The target is a winged helix-turn-helix transcriptional regulator from Actinomycetes, possibly a single domain of it: MPGSGRRSLLRELSRGELTFGGLKAALPELSDKVLAERLAALVDRGIADRIAHRGYPNRVTYSLTEAGNTLRPLLIELYRTGTRLQELQRGL

The starting binder is a nanobody: QVQLVESGGGLVQPGGSLRLSCAASRSISRFAFVGWYRQAPGKERESVASHVLEDTINYADSVKGRFTISRDNAKNTVYLQMNSLKPEDTAVYYCTTVDRRTSKESWGQGTQVTVSS

Predicted starting complex, target first:
């Protein structure tokens, strides 16, 4: 269902920096491809940061941007509203 | 529309090596996901190796240390180097992508890898 995995991803990113593997472990219901797709979309829209940490090997983490944290309540409500509209359309 | 063509499969003895190639019809630098899946007879398709957002590489536990994913952006080609092959690696191997802008999933036709005496 659209929206449920997206709220979970936003929640995990708001809790702090996570690697892709950490996000996979926190969201086992999402396949690697779906997680990659959704994470890429958040990064491209400026809602999430991709942070490269110096080291060998390099480590990449993800977290919400300032804009992402500001938008998070709105995005969560948007997903809830979308779910409710789908339920009303079935009842119509 | 992205076309993906796999090659390099075949019959190999246990302990042997193969290098799979996946030629893409478009630049692979624009994909959110580029990777290899495999499907053995009677089993579900499973992830083998992937590049996520061009700088994160993941491997299935069963292939870590034996398989290496790589790519050549100039040739729009993704590779899977498979070393120390075992009979349980026998499967059809598929190249797959997710376009970063459209979220569109693409799959190749697959290439058979058979590891047998």
């Amino acid at each position: 269902m659209p929206g449920s995995g997206r709220r979970s991803l936003l929640r995990e990113l708001s809790r702090g920096e996570l690697t892709f593997g950490g996000l996979k472990a926190a969201l086992p219901e999402l396949s690697d491809k779906v997680l990659a797709e959704r994470l890429a979309a958040l990064v491209d829209r400026g809602i999430a940061d991709r942070i490269a940490h110096r080291g060998y090997p390099n480590r990449v983490t993800y977290s919400l941007t300032e804009a992402g944290n500001t938008l998070r309540p709105l995005l969560i409500e948007l997903y809830r509203t979308g779910t409710r509209l789908q339920e009303l359309q079935r009842g119509l | 529309q992205v076309q993906l063509v796999e090659s390099g499969g075949g019959l190999v003895q246990p302990g042997g090596s193969l290098r799979l190639s996946c030629a893409a019809s478009r630049s692979i630098s624009r994909f959110a996901f580029v990777g290899w899946y495999r499907q053995a007879p009677g089993k579900e398709r499973e992830s083998v190796a992937s590049h996520v957002l061009e700088d994160t590489i993941n491997y299935a536990d069963s292939v870590k240390g034996r398989f290496t994913i790589s790519r050549d952006n100039a040739k729009n080609t993704v590779y899977l180097q498979m070393n120390s092959l075992k009979p349980e690696d026998t499967a059809v191997y598929y190249c797959t992508t997710v376009d970063r802008r459209t979220s569109k999933e693409s799959w190749g036709q697959g290439t058979q890898v058979t590891v047998s005496s």

The site spans a helical surface, including target F20, D32, K33, A36, E37, A40 and D44, and neighbouring strands carrying R50 and Y62. The nanobody meets it with all three CDR loops and some framework. Numbering runs sequentially along each chain, not by an antibody scheme. Every structure and outcome here is a computed prediction, and no affinity has been measured. Each round mutates the parent sequence, meaning the best binder so far.

Does R100V + S103P leave predicted binding unchanged? In CDR3, R100 forms a salt bridge with target D44, and S103 hydrogen-bonds to target E37.

Result: No, predicted binding falls sharply, and the variant cannot be placed reliably on the target. Neither new side chain can make those polar bonds, and proline restricts the backbone, so either mutation could be responsible.

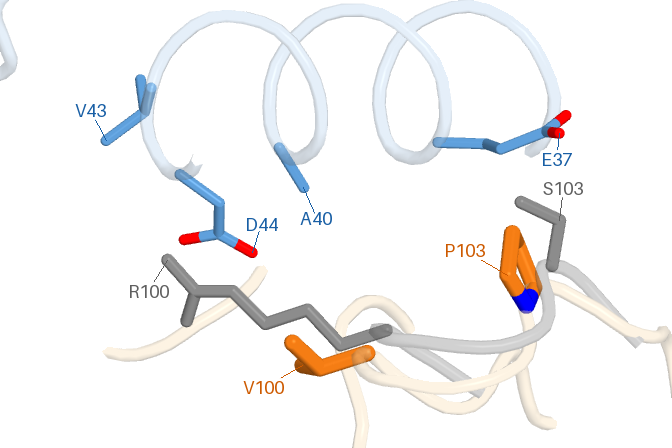
R100V + S103P overlaid on the parent's pose near target E37 and D44, with old side chains in gray, new ones in orange and target residues in blue. The close-ups each come from a single predicted structure, whose polar contacts are dashed; a bond that most other predictions lack is treated as absent in the text.

Is V52G + D55E expected to damage binding? In CDR2, V52 rests against target F20 and A36, while D55 pairs with target R50.

Result: Yes, predicted binding suffers badly, with no trustworthy pose. Glycine removes a hydrophobic side chain and may loosen the loop, while glutamate moves the charge outward. Their effects cannot be separated.

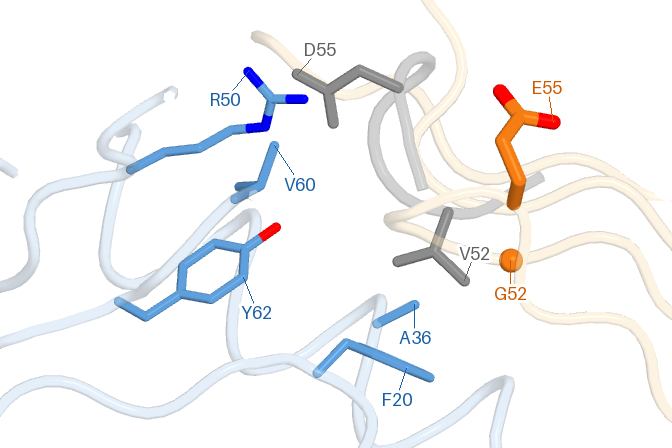
V52G + D55E with target F20, A36 and R50.

Would L53E + D55L be predicted to bind less well than the parent sequence? Binder L53 lies against target L39, A40 and Y62, and D55 supplies the salt bridge to target R50.

Result: No, it is predicted to bind better and becomes the parent sequence. E53 takes over the bridge to target R50 and hydrogen-bonds to target Y62, while L55 settles against target N58, R59 and V60. The pose shifts too: binder S50, V52 and N58 gain contact with target D32, binder V52 leaves target A36, and binder T56 and N58 leave target F20. The exchange may give both acid and leucine more suitable neighbours, though the credit belongs to the pair.

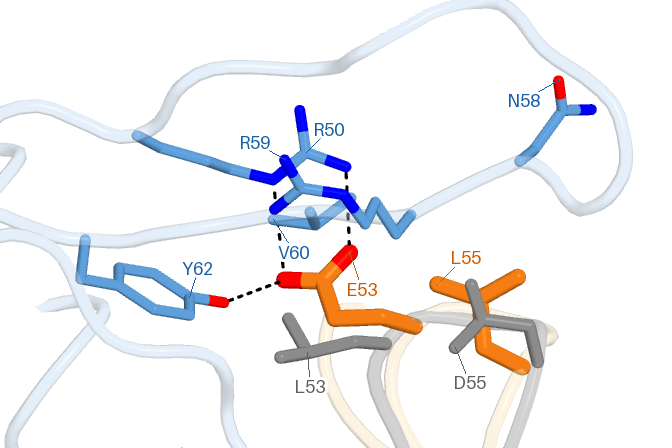
L53E + D55L with target R50, N58, R59, V60 and Y62, the old binder overlaid on the new pose.

Is A32Y predicted to make the better binder? In CDR1, A32 only grazes target A36.

Result: No, it is predicted to be far worse, and no dependable complex emerges. A long, rigid aromatic side chain is probably more than the space beside this helix can accept.

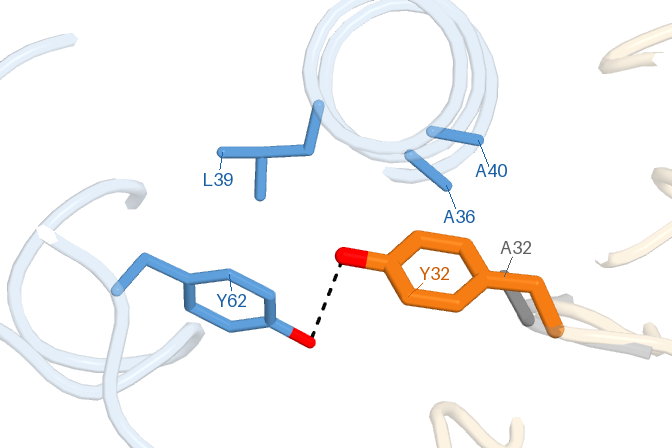
A32Y with target A36, L39, A40 and Y62.

Does E105D leave modelled binding where it was? In CDR3, E105 lies against target K33 and forms a salt bridge with it, but also sits near the like charge of target E37.

Result: No, modelled binding goes up, and D105 is carried forward. It has the same partners, including the unfavourable one, while binder E53 gains close contact with target R50. A shorter acid may hold the bridge with less flexibility, but the contacts do not clearly explain the gain.

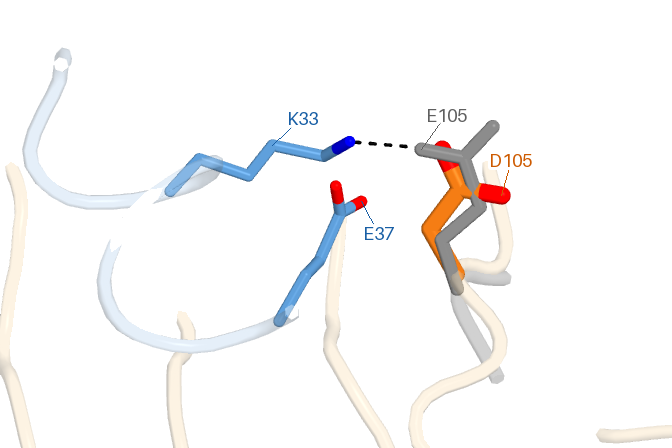
E105D with target K33 and E37.

Does R100Y harm predicted binding? In the current pose, binder R100 lies against target R50, bringing positive charges together.

Result: It does; predicted binding weakens. Y100 still touches target R50. Binder E53 trades its packing against target R50 for V60, and binder L55 loses target N58 and V60. Disturbing CDR2 may cost more than removing the repulsion saves.

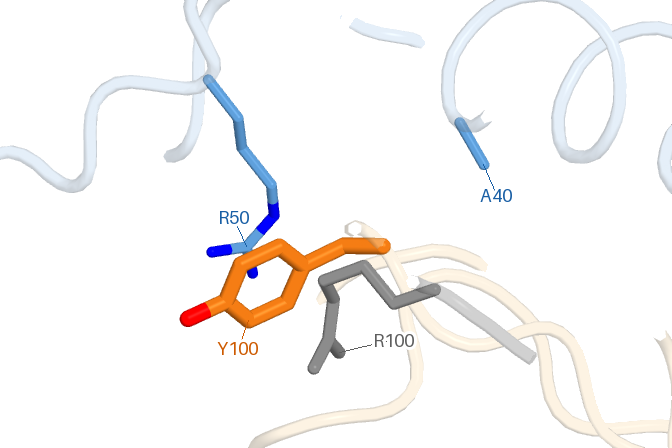
R100Y with target A40 and R50.

Would F33E + D99M be expected to bind less well than the parent sequence? F33, in CDR1, covers target D32, K33 and A36, while D99, in CDR3, just brushes target A40.

Result: Yes, far less well by prediction, with no credible pose. Replacing the ring with an acid beside target D32 could sacrifice packing and add repulsion, but D99M may also contribute.

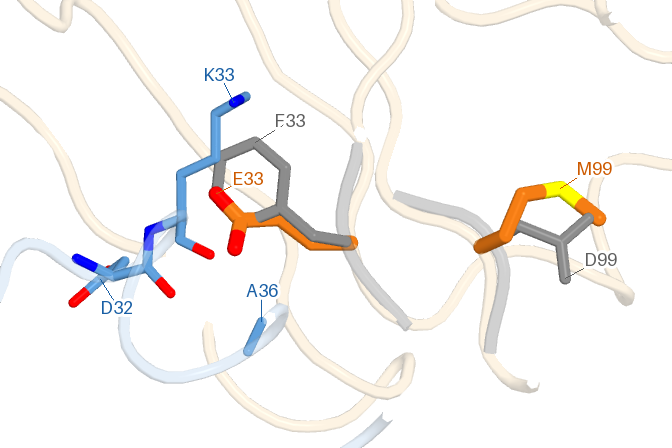
F33E + D99M overlaid on the parent's pose near target D32, K33 and A36.

Is R101G predicted to improve on the parent sequence? In CDR3, R101 makes only glancing contact with target D44.

Result: No, it is predicted to be comparable, and the parent sequence stays. G101 remains at the fringe of target D44, and binder E53 loses some packing against target R50. The arginine side chain seems to contribute little.

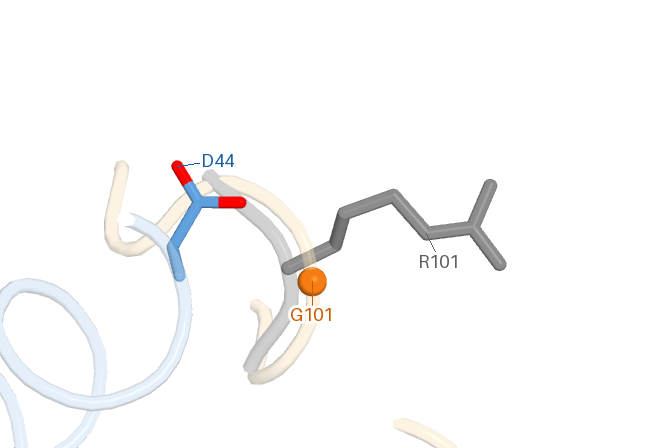
R101G with target D44.

Does A32I leave predicted binding unchanged? Binder A32 still has just its light touch on target A36.

Result: No, predicted binding rises, and I32 joins the parent sequence. It fits against target A36 and A40, while binder E53 gains target V60 and binder T56 regains target F20. Small alanines leave room on a helix face, and isoleucine plausibly fills it where tyrosine is too large.

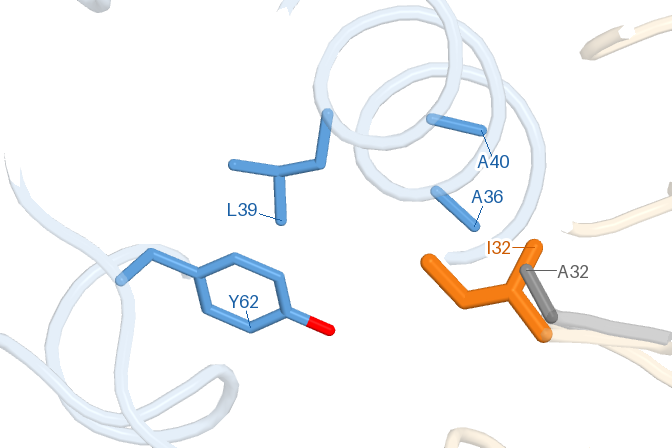
A32I with target A36, L39, A40 and Y62.

Is S103P alone expected to damage binding? Binder S103 now sits against target A40 and A41.

Result: Yes, predicted binding suffers heavily. P103 keeps only target A41. Binder I32, S50 and T56 also lose packing against target A40, D32 and F20, respectively. Proline may reshape CDR3 enough to unsettle the other loops, which would also fit the first round.

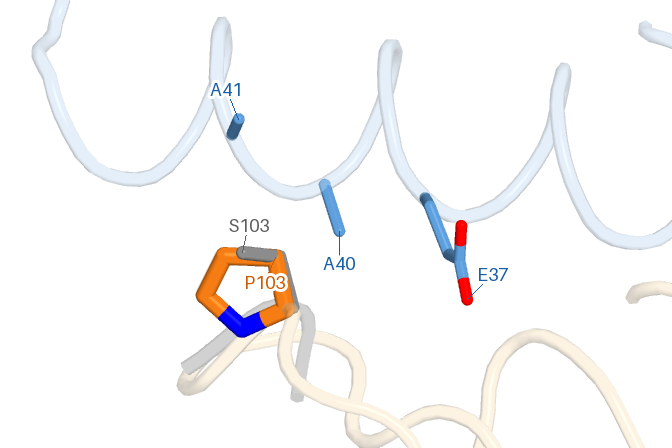
S103P with target E37, A40 and A41.

Would N58Y be predicted to bind less well than the parent sequence? Binder N58, in CDR2, hydrogen-bonds to target D32.

Result: No, it is predicted to bind about as well, and the mutation is not kept. Y58 gives up that bond and leans on target F20 and K24, while binder T56 loses F20. The gains and losses appear to cancel.

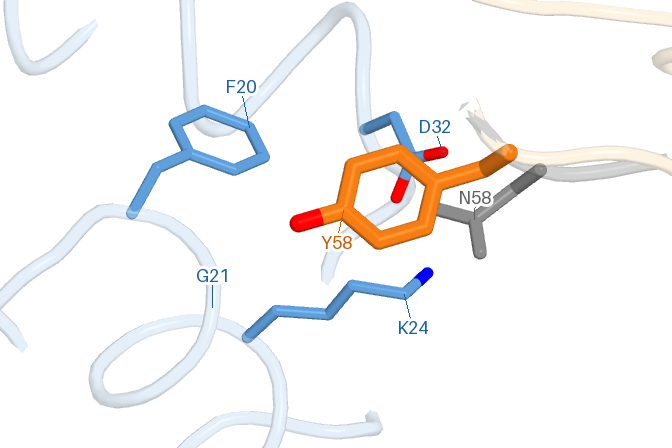
Binder N58Y with target F20, K24 and D32.

Is V52F the better binder in the prediction? Binder V52 currently rests against target F20.

Result: No, it is predicted to be worse. F52 reaches target F20, A36, L39 and Y62, and binder N58 gains a hydrogen bond to target K24. However, binder I32, S50 and E53 lose packing against target A36, D32 and V60, respectively. The ring seems to win its contacts by displacing its neighbours.

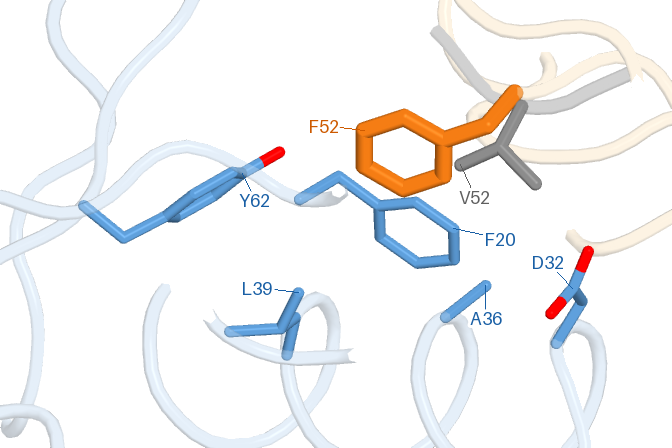
V52F with target F20, D32, A36, L39 and Y62.

Does V52L + E53D leave computed binding unchanged? Binder V52 touches target F20. Binder E53 pairs with target R50, lies against target V60 and Y62, and hydrogen-bonds to the latter.

Result: No, computed binding drops steeply. D53 keeps the same partners and L52 adds target D32, but binder I32, S50 and T56 lose packing against target A40, D32 and F20. A longer side chain beside a shorter one may shift CDR2, though the contacts say little about the size of the drop or which mutation causes it.

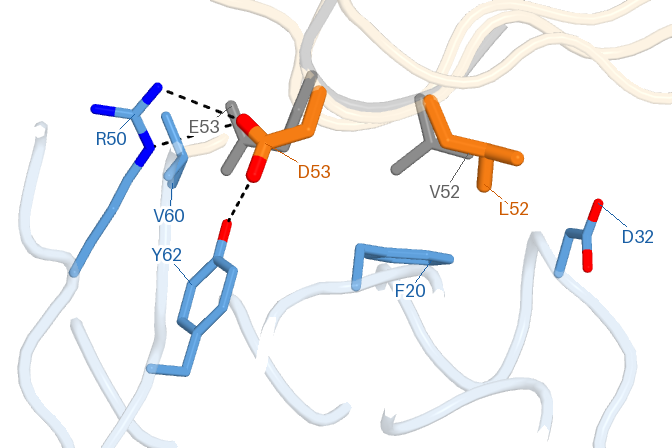
V52L + E53D with target F20, D32, R50, V60 and Y62.

Does F33W hurt predicted binding? Binder F33 spreads across target D32, K33 and A36.

Result: It does; predicted binding declines. W33 keeps these partners and adds a hydrogen bond to target D32, yet binder I32, S50 and E53 lose packing against target A40, D32 and V60. The larger ring may hold the surrounding residues away from the surface.

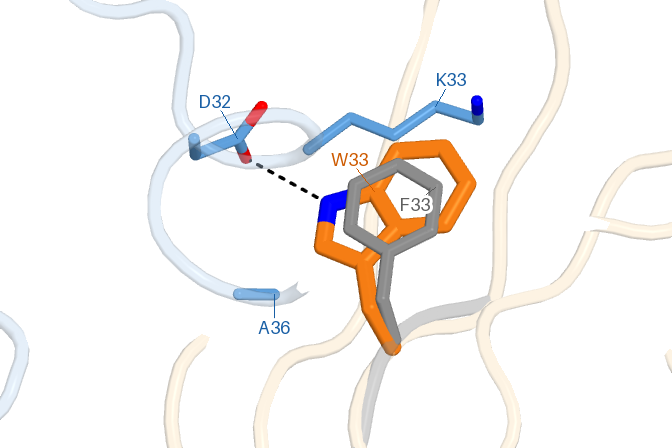
F33W with target D32, K33 and A36.

Would E53L be expected to bind less well than the parent sequence? Binder E53 bonds to target R50 and Y62 and rests against target V60.

Result: Yes, it is expected to bind far less well, and its placement becomes unreliable. The starting binder also has L53, but there D55 pairs with target R50. With leucine at both positions, CDR2 probably has no acid to anchor that arginine.

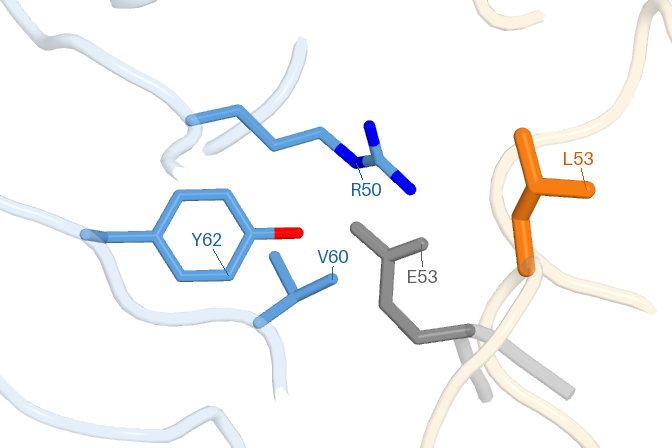
E53L with target R50, V60 and Y62.

Is F33E + T96Y predicted to be the better binder? Binder F33 covers target D32, K33 and A36, and T96, in CDR3, also presses against target K33.

Result: No, it is predicted to be far worse, with no convincing pose. Both variants containing F33E fare badly, which casts suspicion on losing the ring. That mutation is never tried alone, however, and tyrosine could itself crowd target K33.

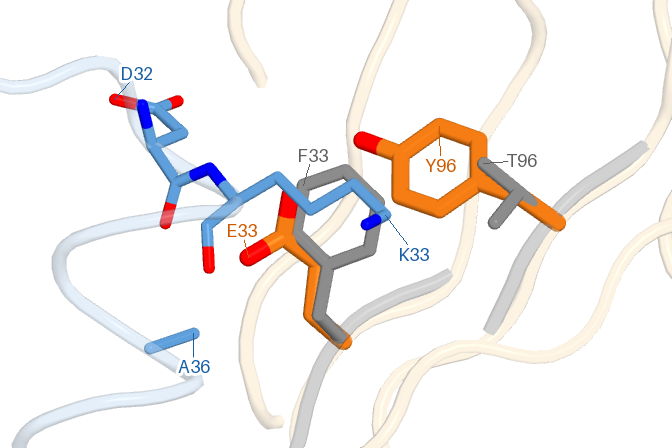
F33E + T96Y overlaid on the parent's pose near target D32, K33 and A36.

The best design overall carries A32I + L53E + D55L + E105D. It is predicted to bind far better than the start, with moderate confidence in the modelled interface.

Its sequence is: QVQLVESGGGLVQPGGSLRLSCAASRSISRFIFVGWYRQAPGKERESVASHVEELTINYADSVKGRFTISRDNAKNTVYLQMNSLKPEDTAVYYCTTVDRRTSKDSWGQGTQVTVSS

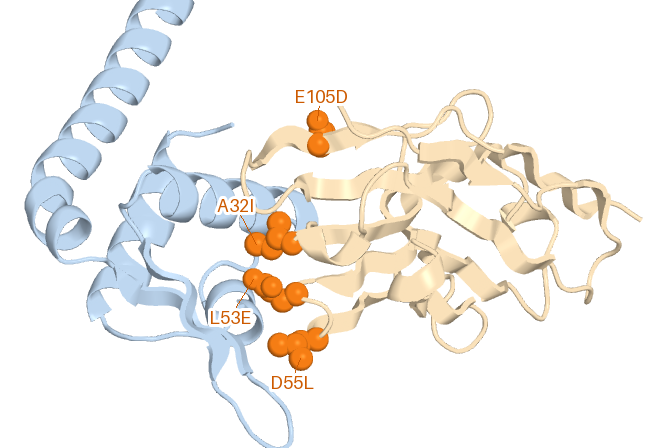
The final complex, with the target in pale blue, the binder in pale orange and side chains that differ from the start as orange spheres.

The predictions favour a binder that engages both helix and strands. On the strands, they favour glutamate at binder position 53 for target R50 and Y62, together with leucine at 55 against target R59 and V60. On the helix, they favour isoleucine at binder position 32 over target A36 and A40, and phenylalanine at 33 across target D32, K33 and A36. Target K33 is surrounded by binder Y37, T96, V98 and W107, and its charge is best met, among the variants tried, by aspartate at binder position 105. Valine at binder position 52 suits target F20, while binder positions 58 and 101 each tolerate the one substitution tried.

The predictions argue against proline at binder position 103, tyrosine at 32 or 100, tryptophan at 33, phenylalanine at 52, and leaving target R50 without an acidic partner. Added bulk appears to pay on this target only when the neighbouring residues keep their own contacts.